Q: A glutamate on one of the target's helices faces both an arginine and an aspartate of the binder. What are these two proteins?

The target, a bacterial PglD N-terminal domain-containing protein, reads: MNKINIVICGISDAAEIFYLATIESGLIVAGVVDDSMAGKKWLNFPVNEVASLKDNTKYDFIIIGDIDNCYELAKQLSDLSISDDMYQVCTGLTD

The starting binder reads: QVQLQESGGGLVQPGGSLRLSCAASGTFRSSPLVGWYRQAPGKERELVASILGNRLTNYAESVEGRFTISRDNVKNTLYLQMNSLKPEDTAMYYCRDFVADSWGQGTQVTVSS

Backbone model:
């Protein structure tokens, strides 16, 4: 089965909403990254550093789950040379 | 609340095609995850297709290769192109915004000779 694998980048109160939306839409959460939570667990996922996305390419797309820091996280992904088409900034539902 | 309204359903012969539309107000342009469900009489509602952003699509095995999900953020509209329709595709079709957890009222598709 060729499933679409999603990484959630950035843990916040909104990240759980994006996790549930991902699962209910038939997609797979393959990992979670967040520098402040690295080394801990979130929703039974081990949390890795954001930079790990450069070396671990077993994902198809990144959802930025921390609304308050979404632009900084997007810049961090861009600094890792991750293409702009690999992530969606979830800045609330106003734009 | 996100308001969703489906259209485009109807009666079609086997092998025919239909294009469903889902018009949204409010947050549809910014929502990362939207999709289509269907419910046939006496069956549970099932996911038909979903789209993440404008590019990553997921399909139920029963419709893959025949149905195409797409969206137009300028028109704030979600589409489902249904080709090579079969009688088992007969169902009420619903659009959903997964983040807002909002549903449309549904549009009936009937595939009958």
């Amino acid at each position: 089965m060729n499933k679409i694998n999603i990484v959630i980048c950035g843990i916040s109160d909104a990240a759980e909403i994006f996790y549930l939306a991902t699962i209910e839409s038939g997609l797979i959460v393959a990992g979670v990254v967040d520098d402040s939570m690295a080394g801990k667990k979130w929703l039974n996922f081990p949390v890795n550093e954001v930079a790990s996305l450069k070396d671990n390419t077993k994902y198809d797309f990144i959802i930025i789950g921390d609304i308050d820091n979404c632009y900084e996280l997007a810049k961090q992904l861009s600094d890792l040379s991750i293409s702009d088409d690999m992530y969606q900034v979830c800045t609330g539902l106003t734009d | 609340q996100v308001q969703l309204q489906e259209s485009g359903g109807g009666l079609v012969q086997p092998g025919g095609s239909l294009r469903l539309s889902c018009a949204a107000s409010g947050t549809f342009r910014s929502s990362p995850l939207v999709g289509w469900y269907r419910q046939a009489p006496g069956k549970e509602r099932e996911l038909v297709a979903s789209i993440l952003g404008n590019r990553l699509t997921n399909y139920a095995e029963s419709v893959e290769g025949r149905f195409t999900i797409s969206r137009d953020n300028v028109k704030n509209t979600l589409y489902l192109q249904m080709n090579s329709l079969k009688p088992e595709d007969t169902a009420m079709y619903y659009c959903r915004d997964f983040v807002a957890d909002s549903w449309g009222q549904g549009t009936q598709v009937t595939v009958s000779s």

A: They are a modelled pair whose binder is a nanobody, numbered sequentially rather than by an antibody scheme. All structures and effects on binding described here are computed predictions, not laboratory measurements. Each mutant is compared with its parent, the best design so far.

Q: In the binder's CDR2, S50 packs against target S25 and hydrogen-bonds to its backbone, while L56 rests on target I4 and F61. What do S50R and L56V do?

A: The mutant ranks lower. The hydrogen bond survives, but the pose shifts and packing on target S25 and F61 is lost. Arginine may be too bulky, valine too short, or both.

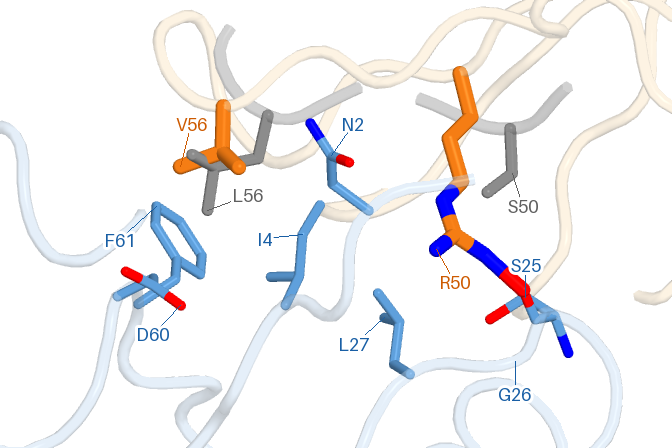
S50R and L56V near target I4, S25 and F61, with old side chains gray, new ones orange and target residues blue. Here and below, any dashes link polar atoms that lie close in one sampled model; the text counts only contacts that most of the models share.

Q: And L56R alone, replacing that leucine on target I4 and F61?

A: Binding is less likely, by the model. R56 forms a salt bridge with target D60 in a shifted pose, which apparently cannot repay the lost hydrophobic packing.

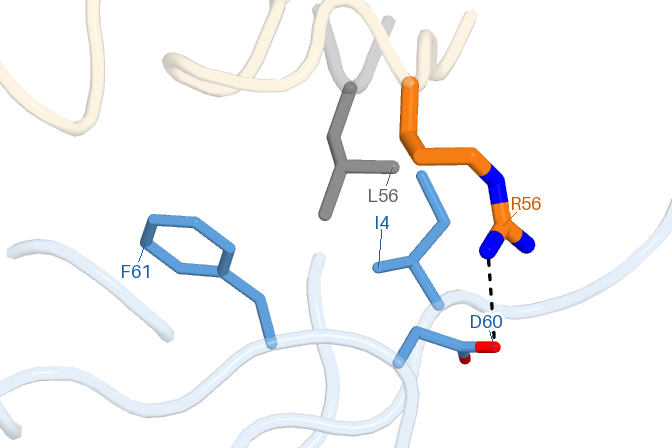
L56R with target I4, D60 and F61.

Q: What about L56I at the same spot, with T57R, whose threonine grazes target I4?

A: This ranks higher and becomes the parent. I56 keeps both hydrophobic partners, R57 only brushes the target, and binder R55 gains a hydrogen bond to the backbone of target D60. Either mutation could be responsible.

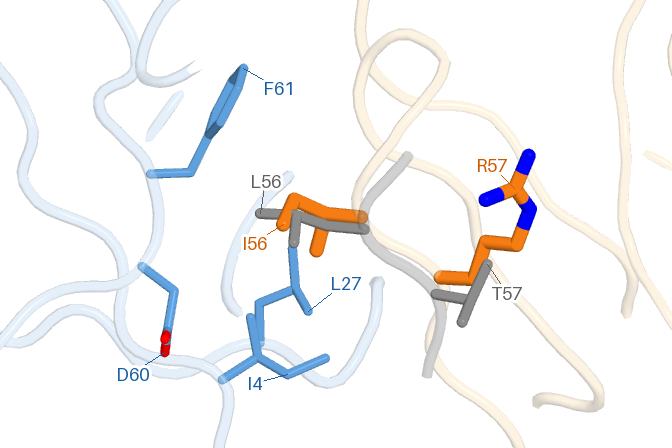
L56I and T57R with target I4, D60 and F61.

Q: Binder I56 now covers target I4 and F61, and F98 in CDR3 lies on target A21, E24 and S25. How does I56S with F98M fare?

A: It ranks far lower, and the model finds no reliable placement. Serine probably leaves the hydrophobic patch uncovered, though F98M may contribute.

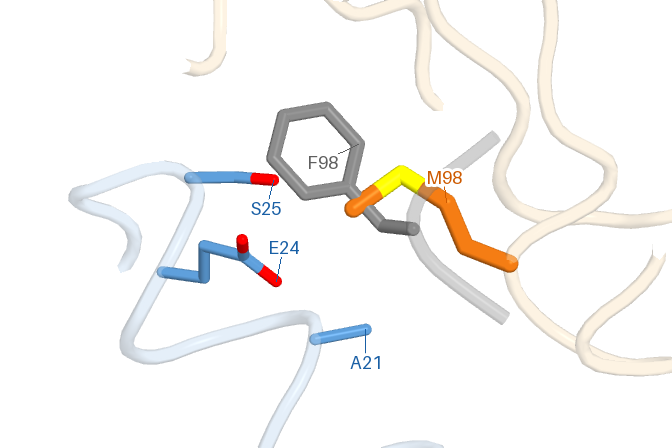
F98M with target A21, E24 and S25.

Q: S30 in CDR1 shares a backbone hydrogen bond with target G92. What if S30N accompanies I56D, over target I4 and F61?

A: The model makes binding much less likely, again with an uncertain pose. A charge against that nonpolar patch is a plausible cause, but is not tested alone.

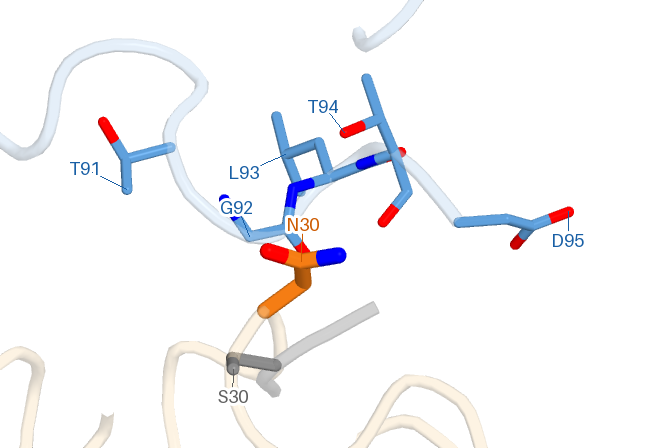
S30N, laid onto the parent's pose, near target G92 and D95.

Q: In CDR2, S50 holds target S25, while N58 touches target I4 and L27 and bonds to the S25 and G26 backbone. What about S50Y with N58D?

A: That pair ranks lower. The binder shifts, putting its Y50 on target M1 and L27 and its D58 on target M1 and N2. The original backbone bonds seem to suit this surface better.

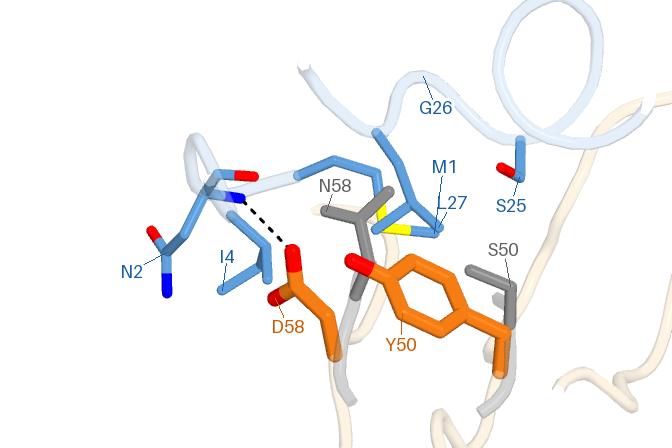
S50Y and N58D with target M1, N2, S25 and L27.

Q: Binder F98 covers target A21, E24 and S25, and its neighbor V99 meets target F18. What follows from F98I and V99I?

A: A large drop in rank. I99 still meets target F18, but I98 hardly reaches the helix, and binder Y37 and S50 lose their bonds to its backbone. The flat ring may help seat this whole face.

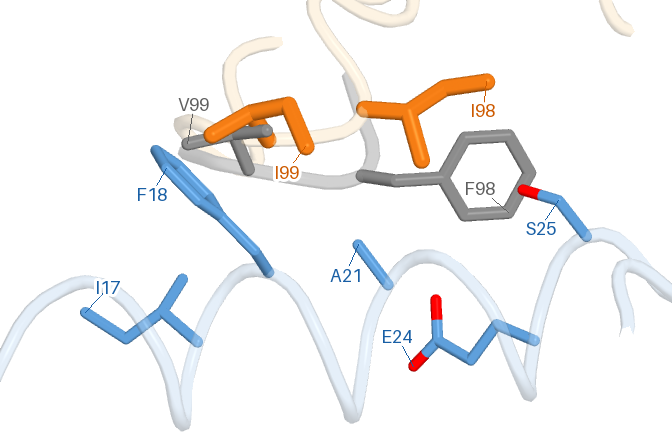
F98I and V99I with target F18, A21 and S25.

Q: And F98Y on that helix, together with L33M, where the CDR1 leucine touches target A21 and S25?

A: This mutant is much less likely to bind, by the model. Both new residues pack only on target A21. Binder Y37 still reaches target E24, but both it and binder S50 lose their backbone partners, suggesting a fit sensitive to shape.

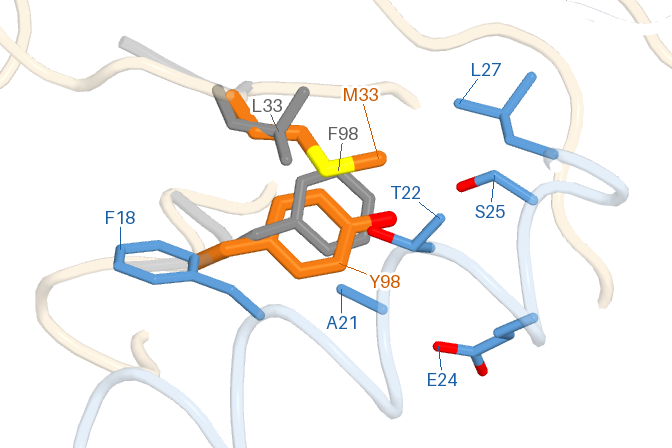
L33M and F98Y near target A21, E24 and S25, with the old binder laid onto the new pose.

Q: What does V99Y do alone, where valine sits against target F18?

A: It ranks far lower. Tyrosine adds contacts with target A21 and I63 and a hydrogen bond to T22, yet the pose moves and binder Y37 and S50 release the helix backbone. The larger ring probably displaces them.

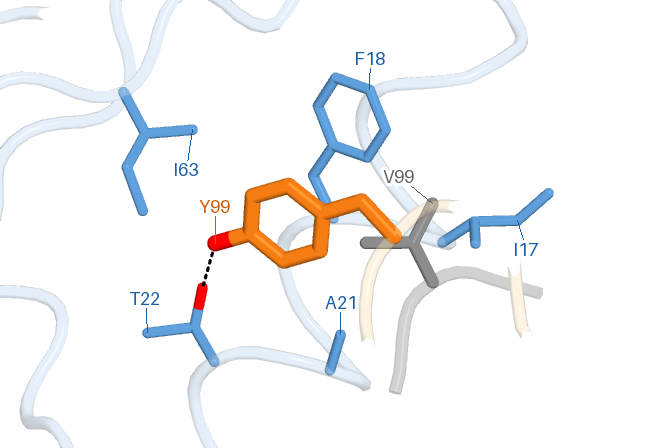
V99Y with target F18, A21, T22 and I63.

Q: In CDR1, F28 has no lasting contact and R29 skims target G92. What about F28Y and R29L?

A: The rank is essentially unchanged, so the parent stays. Y28 finds no steady partner and L29 only brushes target L93 and T94, as befits peripheral positions.

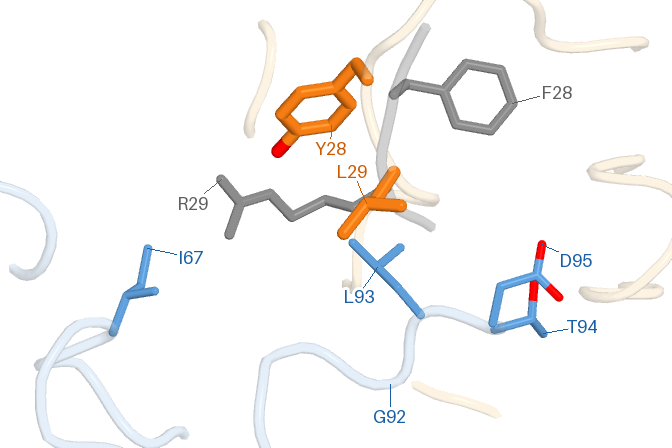
F28Y and R29L with target G92, L93 and T94.

Q: Suppose R29N, at that same edge, joins L52F, whose CDR2 leucine nestles among target I6, L27, F61 and I63?

A: Predicted binding becomes far less likely. N29 makes no stable contact, F52 trades target I6 and L27 for Q88 and C90, and binder R55 loses target D60. The ring may fit poorly in leucine's pocket.

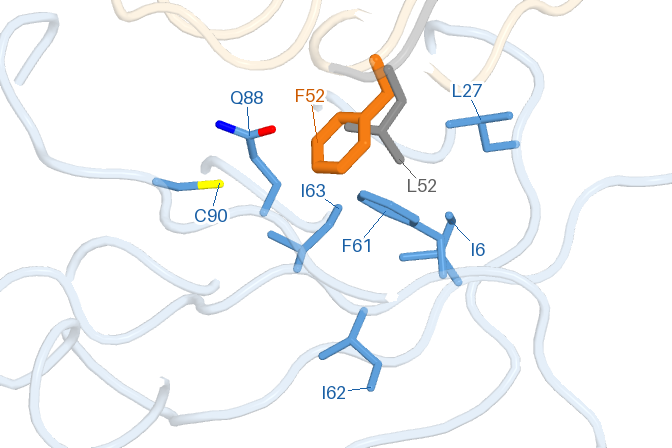
L52F with target I6, L27, F61, I63 and Q88.

Q: Binder G53 just reaches target Q88. How does G53R do?

A: It ranks about level and is not kept. Arginine packs against target F61 and Q88, but binder L52 loses target I6, so gains and losses may cancel.

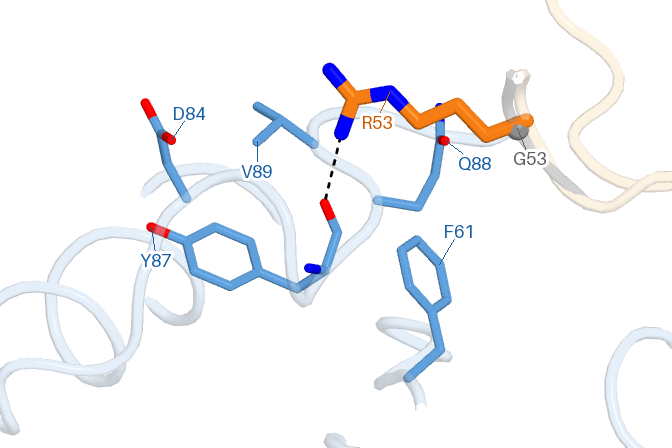
G53R with target F61 and Q88.

Q: Binder S30 bonds to target G92, and R96 in CDR3 forms a salt bridge with target E24. What happens with S30G and R96Q?

A: The ranking falls sharply. G30 merely grazes target C90, and Q96 scarcely meets target E24. Losing the charge pair is a likely cause, though glycine could also loosen CDR1.

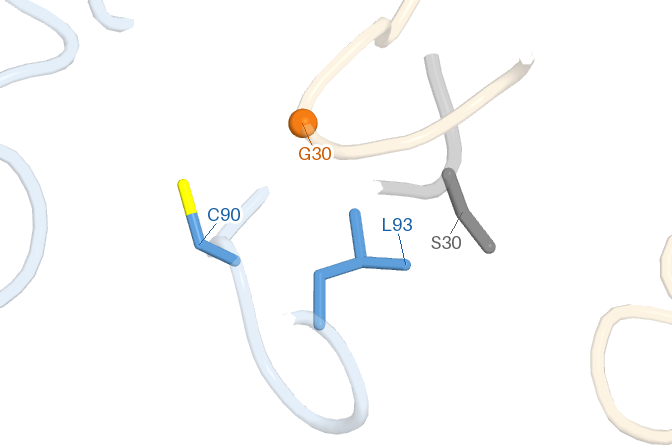
S30G near target C90 and L93, with the old binder laid onto the new pose.

Q: And F28M with S30L, changing the contact-free phenylalanine and the serine bonded to target G92?

A: By the model this is more likely to bind, and both mutations carry forward. M28 has no steady contact and L30 only skims target G92, so their own contacts don't explain it. The effect may be indirect, since binder P32 gains packing on target Q88, and binder R55 on target D85.

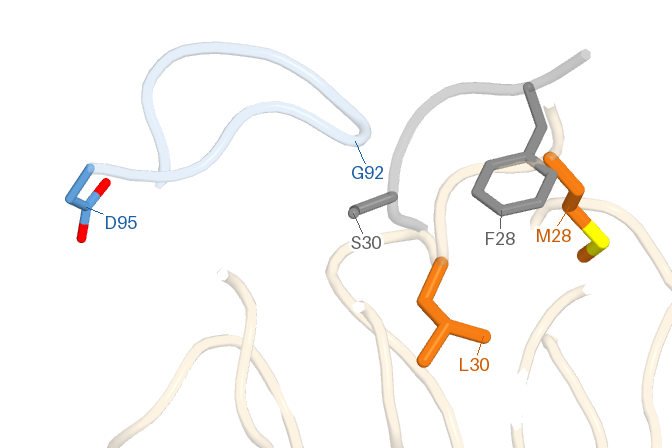
F28M and S30L with target G92 and D95.

Q: Binder R55 now holds target D85 by packing, a salt bridge and a backbone bond, while binder N58 bonds to target S25 and G26. What do R55K and N58Q give?

A: A much lower rank. K55 touches target F61 and D85 without either polar link, and Q58 loses the bond to target G26. These similar side chains probably lack the right hydrogen-bonding geometry.

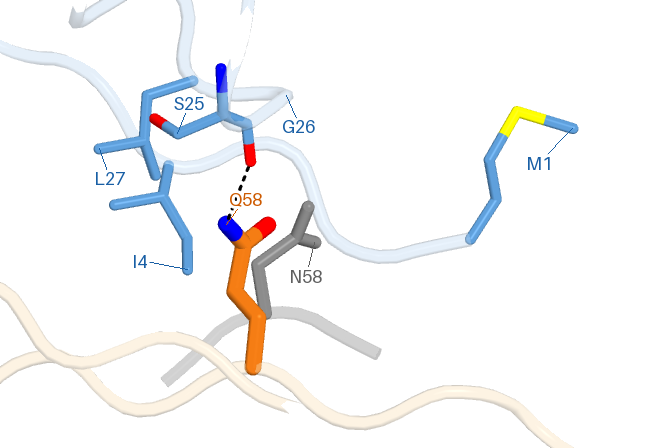
N58Q with target I4, S25, G26 and L27.

Q: P32 in CDR1 lies against target Q88 and T91. What about P32I?

A: It ranks higher and is kept. Isoleucine retains target Q88 and exchanges T91 for F61, plausibly extending the hydrophobic cover around that ring.

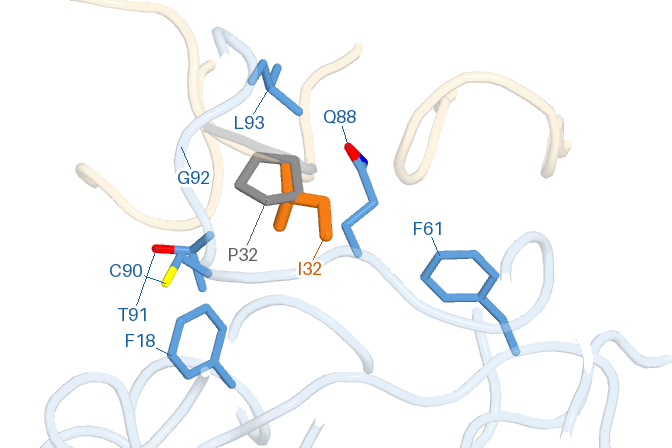
P32I with target F61, Q88 and T91.

Q: Which design is best overall?

A: The one carrying F28M, S30L, P32I, L56I and T57R. It ranks far above the start, with a confidently predicted interface.

Its sequence is: QVQLQESGGGLVQPGGSLRLSCAASGTMRLSILVGWYRQAPGKERELVASILGNRIRNYAESVEGRFTISRDNVKNTLYLQMNSLKPEDTAMYYCRDFVADSWGQGTQVTVSS

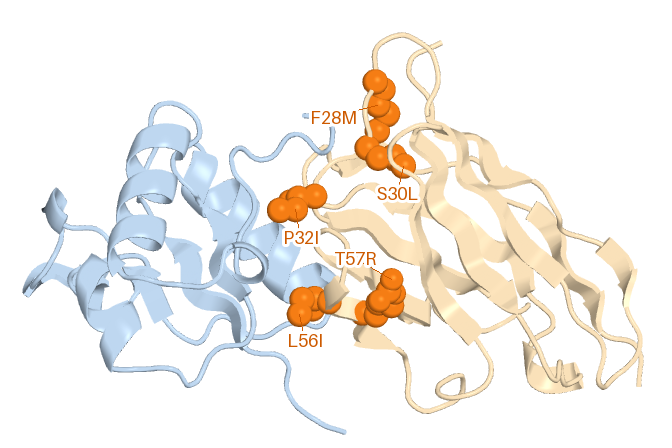
The final complex, with the target pale blue, the binder pale orange and changed side chains as orange spheres.

Q: So what does this target want from a binder?

A: The predictions favor aliphatic side chains around target F61 and its hydrophobic neighbors, supplied by binder I32, L52 and I56. Along the target helix, they favor binder L33, F98 and a compact V99, with R96 pairing with target E24. Binder Y37, S50, R55 and N58 provide hydrogen bonds to the target's backbone.

They disfavor polar or charged residues at binder position 56, aromatic bulk at 50, 52 or 99, and replacing R55, N58, R96 or F98, although most of that evidence comes from paired mutations. New contacts tend not to help when they displace the existing backbone bonds.